Student: The target is profilin from Saccharomycetales: MSWQAYTDNLVSSGKIDKAALYSRAGDSLWAQSSNFQLDPKEITGIAKGYDDPSDLQAHGLHVQGQKYMLLRADDRSIYGRLDAEGVVAVRTKQAILIAHYPAGVVAGEATTVVEKLADYLISVNY

The starting minibinder is: QLSPSERAIALLELYEKQYGKYVPEFKEFIEKIKKLNLSADEIIRAFAELIVENPKKFREAMKQ

Predicted structure:
Amino acid sequence: MSWQAYTDNLVSSGKIDKAALYSRAGDSLWAQSSNFQLDPKEITGIAKGYDDPSDLQAHGLHVQGQKYMLLRADDRSIYGRLDAEGVVAVRTKQAILIAHYPAGVVAGEATTVVEKLADYLISVNY
Amino acid sequence: QLSPSERAIALLELYEKQYGKYVPEFKEFIEKIKKLNLSADEIIRAFAELIVENPKKFREAMKQ
Repeated sequence: MSWQAYTDNLVSSGKIDKAALYSRAGDSLWAQSSNFQLDPKEITGIAKGYDDPSDLQAHGLHVQGQKYMLLRADDRSIYGRLDAEGVVAVRTKQAILIAHYPAGVVAGEATTVVEKLADYLISVNY
Repeated sequence: QLSPSERAIALLELYEKQYGKYVPEFKEFIEKIKKLNLSADEIIRAFAELIVENPKKFREAMKQ
């Protein structure tokens, strides 16, 4: 299965409008949906945040030039909120799954979709 | 080591210190959350709702 199939799965869920897949270190883009490019500083900040969340806690989560208020940041999951939209970034053994959900989507439904794909990738050693 | 719910509460307390003057509801929200013994997921959902319910205050806070 190509990396694009995973970003397509996220978007086809109806809960995610933009998605990308990066290497775990955040230094290589493996796949993206249309119009979902992160600035290198943004993805590097996310990748660091799983091991040291202090900068994200102090300055917020930045994705596509928008600042999201951090809802969660631990060794696996980073969530951000801006108004009624949000970002979900889940780290697996080899990758970071990044997704955006638009206003009108229940945040818990969006996070569940991404966390389930992350569970699958982990189960197959990714 | 903090439990997942304790980490969620610690983040809320950090934000109350940082943004509390823009979102006066924050302090009472945190006190309510602590009394309810919620899971981390429930705390995160409640915070997401607080943000949606107060969009102007949170947008102002986030300009800082």

Tutor: Every structure and binding outcome here is computationally predicted, not measured.

Student: What does L11->E do to the binder in the first round?

Tutor: It is expected to hurt. L11 rests against target L70 and L71, whereas glutamate only grazes that area, and binder Y15 loses its hydrogen bond to the L70 backbone. A charge probably suits these leucines poorly.

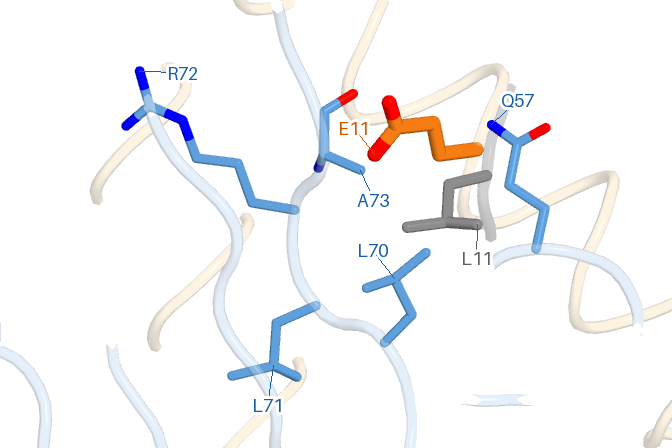
L11->E near target L70 and L71, with the old side chain gray, the new one orange and target residues blue. Here and below, any dashes link polar atoms that lie close in one sampled model; the text goes by what most predictions agree on, which may be fewer bonds.

Student: What about Y19->P?

Tutor: This is predicted to be very harmful. Y19 lies against target M69, and with proline no reliable binding arrangement emerges. Proline removes the ring and may also disrupt the binder's first helix.

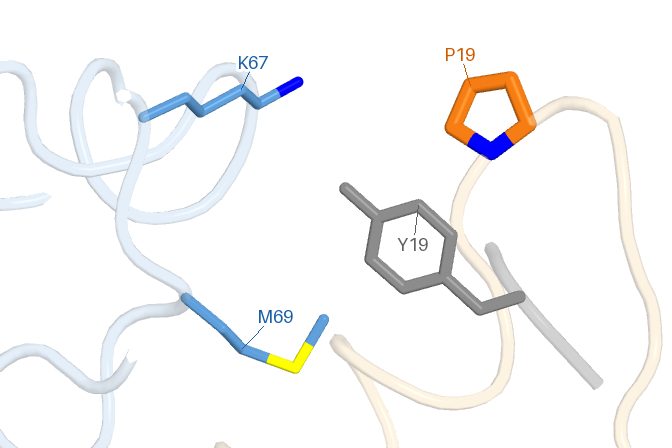
Y19->P laid onto the earlier design's pose, beside target K67 and M69.

Student: And Q64->M, at the binder's tip?

Tutor: It is predicted to be deleterious. Both side chains merely brush target K67, and binder L11 gains contact with target Q57, so the contacts don't explain the loss.

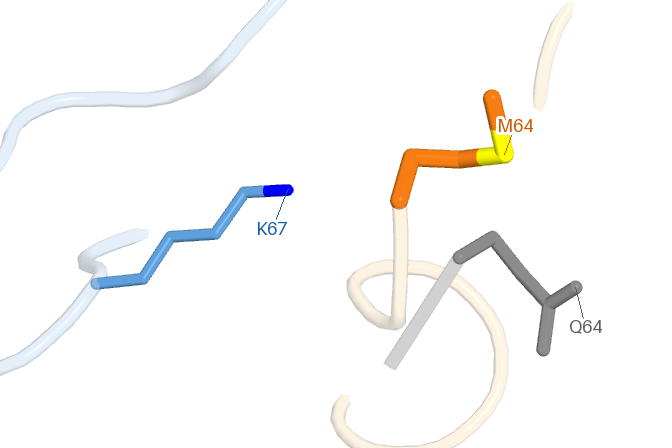
Q64->M beside target K67.

Student: How does L11->Y fare?

Tutor: It is expected to hurt badly. Leucine fits against target L70 and L71, but the tyrosine variant cannot be placed with confidence. The ring may be too bulky here.

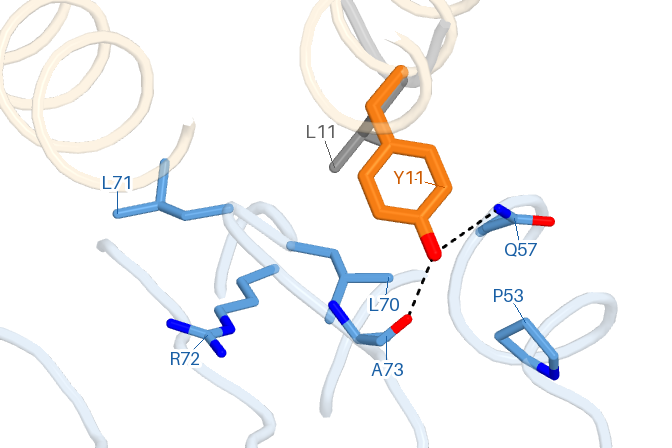
L11->Y with target Q57, L70, L71 and R72.

Student: What happens with I44->V, in the third helix?

Tutor: The change is predicted to be neutral. Valine keeps isoleucine's contacts with target L71 and R72 and adds Y79, while binder D41 gains a salt bridge to R72. Either branched side chain seems adequate, and I44 stays.

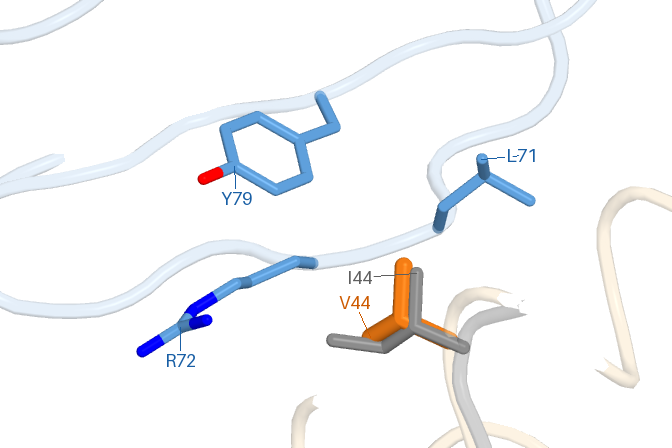
I44->V with target L71, R72 and Y79.

Student: And Y15->D?

Tutor: That is predicted to be harmful. Tyrosine touches target M69 and hydrogen-bonds to the L70 backbone; aspartate keeps only the M69 contact. Binder M62 also loses its backbone hydrogen bond to target K67. New contacts elsewhere apparently don't compensate.

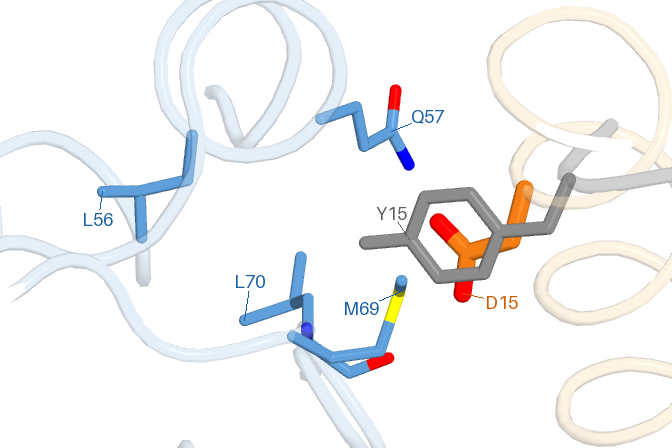
Y15->D with target Q57, M69 and L70.

Student: What does R45->E do?

Tutor: It is expected to help greatly, and it enters the working design. Arginine has no stable partner on the target, while glutamate hydrogen-bonds to the backbone of target G108, and binder I44 gains contact with target Y79. G108 lies in a helix, where an exposed backbone NH could plausibly welcome a negative charge.

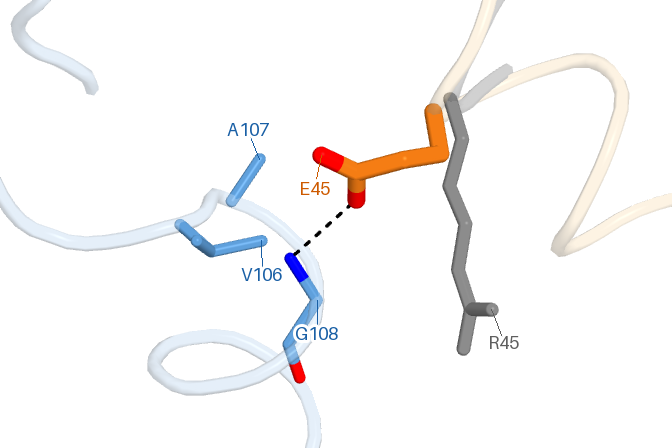
R45->E beside target V106, A107 and G108.

Student: With E45 in place, what about A8->Q?

Tutor: It is predicted to make little difference, so A8 stays. Glutamine forms a hydrogen bond to the target L71 backbone that alanine lacks, but binder L11 loses contact with L71. The two effects may cancel.

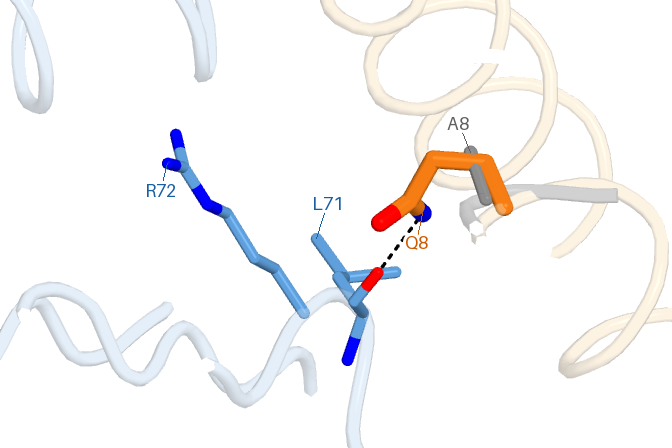
A8->Q near target L71 and R72.

Student: How about I44->R?

Tutor: This one is expected to hurt. Arginine still touches target R72 and Y79 but gives up L71. It also brings its positive charge close to R72, which probably repels it.

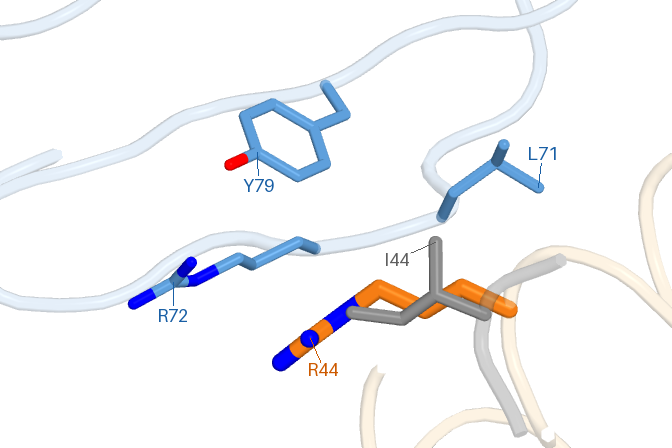
I44->R with target L71, R72 and Y79.

Student: And L11->F?

Tutor: A harmful change, by prediction. Phenylalanine keeps the contacts with target L70 and L71 and adds Q57, so contacts alone don't account for it. Taken with tyrosine, it suggests that aromatic rings fit this position poorly.

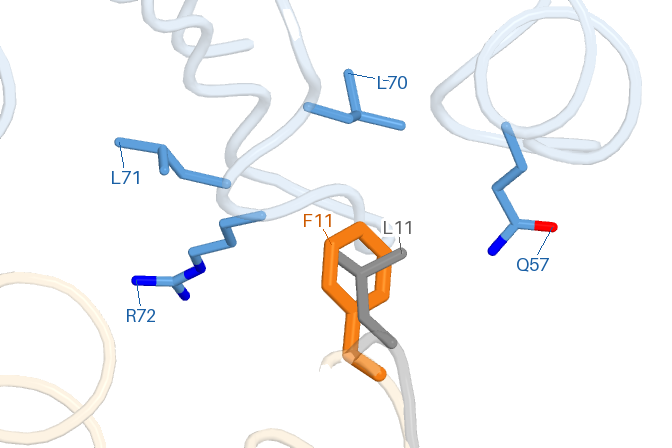
L11->F with target Q57, L70 and L71.

Student: What comes of A48->E?

Tutor: It is predicted to be strongly deleterious. Alanine sits against target R81, with a backbone hydrogen bond to it. Glutamate instead forms a salt bridge with R81 and touches target L71. Meanwhile binder E45 loses its bond to target G108, and binder I44 and I51 lose target Y79 and M69, respectively. The larger side chain may displace the helix, costing more than a salt bridge returns.

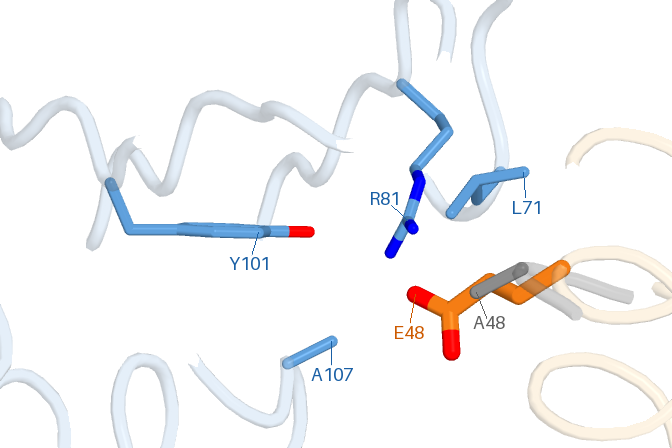
A48->E with target L71, R81, Y101 and A107.

Student: What about L50->F?

Tutor: It is predicted to be beneficial, and F50 joins E45 in the working design. Neither residue makes lasting contact with the target, and binder I51 loses contact with target M69, so the interface offers no explanation. Better packing within the binder is one possibility.

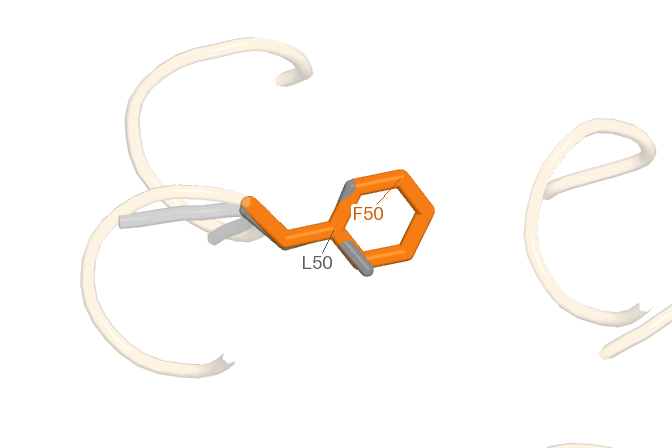
L50->F, with no target residue close enough to be drawn.

Student: How does I44->F compare?

Tutor: It is expected to hurt. The ring keeps target L71 and Y79 but trades R72 for T111, although binder D41 gains a salt bridge to R72. Together with valine and arginine, this suggests a site suited to compact hydrophobic side chains.

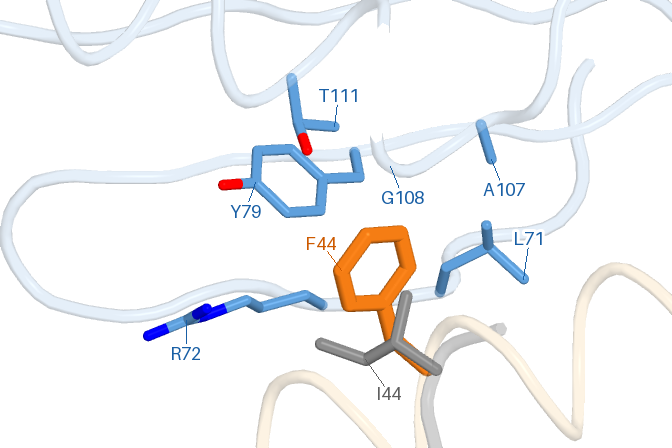
I44->F with target L71, R72, Y79 and T111.

Student: And L11->N?

Tutor: That is predicted to be harmless, though no gain, so L11 stays. Asparagine swaps leucine's packing against target L70 and L71 for a hydrogen bond to the L70 backbone. Binder Q18 also bonds to the target Q57 backbone, and binder A48 reaches L71. Modest size and lack of charge may matter more here than hydrophobicity.

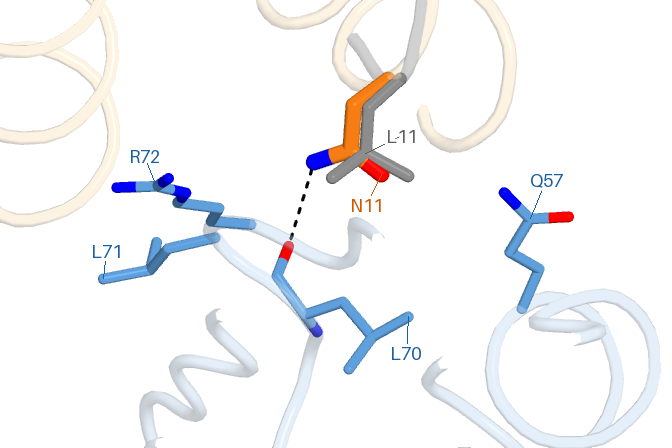
L11->N with target Q57, L70 and L71.

Student: What does the round with Y15->K show?

Tutor: The change is predicted to be helpful and is carried into the working design. Lysine keeps the contact with target M69 and hydrogen-bonds to the backbone of Q57 instead of L70. Binder Q18 also bonds to that Q57 backbone, and binder I51 regains M69. Unlike aspartate, lysine offers a long nonpolar stem tipped with a hydrogen bond donor, which may explain their opposite outcomes.

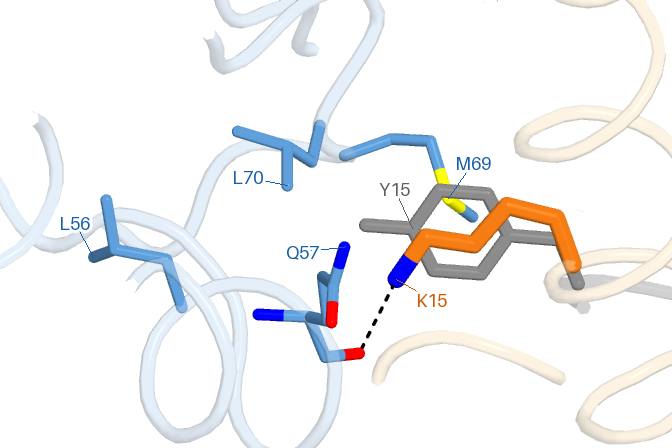
Y15->K with target Q57, M69 and L70.

Student: What about N37->D?

Tutor: No real effect is expected, and N37 stays. Neither residue engages the target steadily from this binder loop.

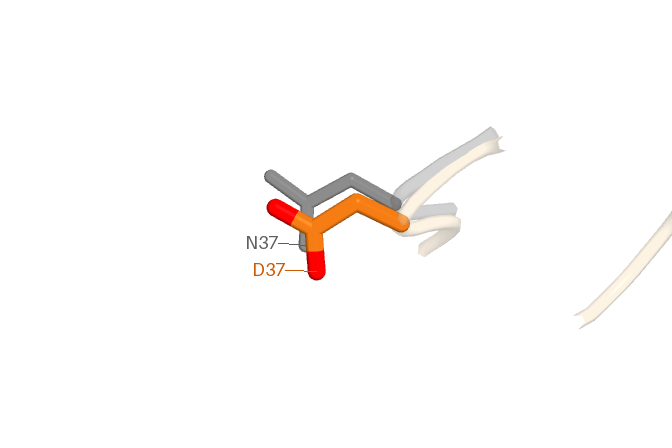
N37->D, with no target residue near enough to be drawn.

Student: And V52->I?

Tutor: It is predicted to be neutral. Both side chains rest on target A84, and the extra carbon finds no new partner, so V52 remains.

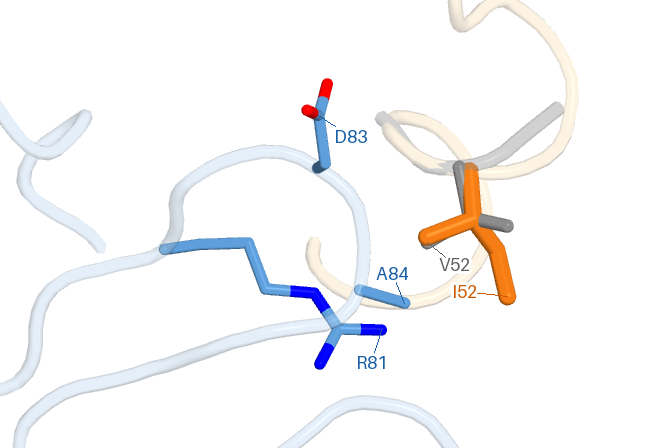
V52->I near target R81, D83 and A84.

Student: Which design ranks highest overall?

Tutor: The one carrying Y15->K/R45->E/L50->F, which is predicted to bind far better than the start: QLSPSERAIALLELKEKQYGKYVPEFKEFIEKIKKLNLSADEIIEAFAEFIVENPKKFREAMKQ

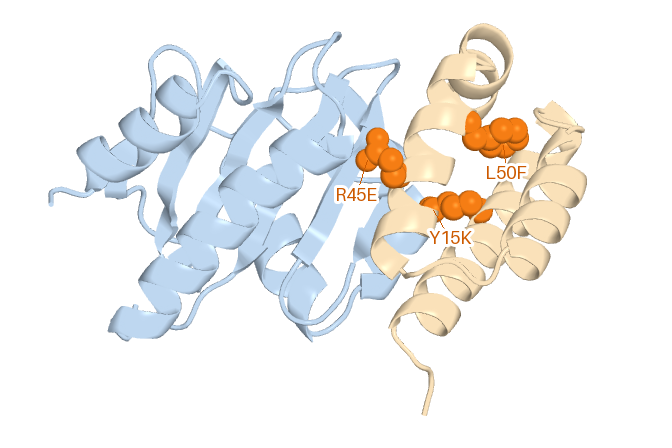
The final complex, with the target pale blue, the binder pale orange and the side chains of Y15->K/R45->E/L50->F as orange spheres.

Student: So what does this target want from a binder?

Tutor: The predictions favor nonpolar cover for the target strand bearing M69, L70 and L71. Binder Y19, F47, I51, F58 and M62 gather around M69, while binder L11, I44 and F47 cover L71. Polar contacts complete the site: binder K15 and Q18 bond to the target Q57 backbone, binder E45 bonds to the target G108 backbone, and binder E49 and R59 form salt bridges with target R81 and D83, respectively.

On the binder, they favor glutamate at 45 most strongly, along with lysine at 15 and phenylalanine at 50, outside the contact surface. Position 11 suits a medium, uncharged residue such as leucine or asparagine, positions 44 and 52 take isoleucine or valine, and 48 does far better as alanine than as glutamate. They argue against proline at 19, aromatic rings at 11 or 44, acidic residues at 11 or 15, methionine at 64, and a positive charge at 44 beside target R72.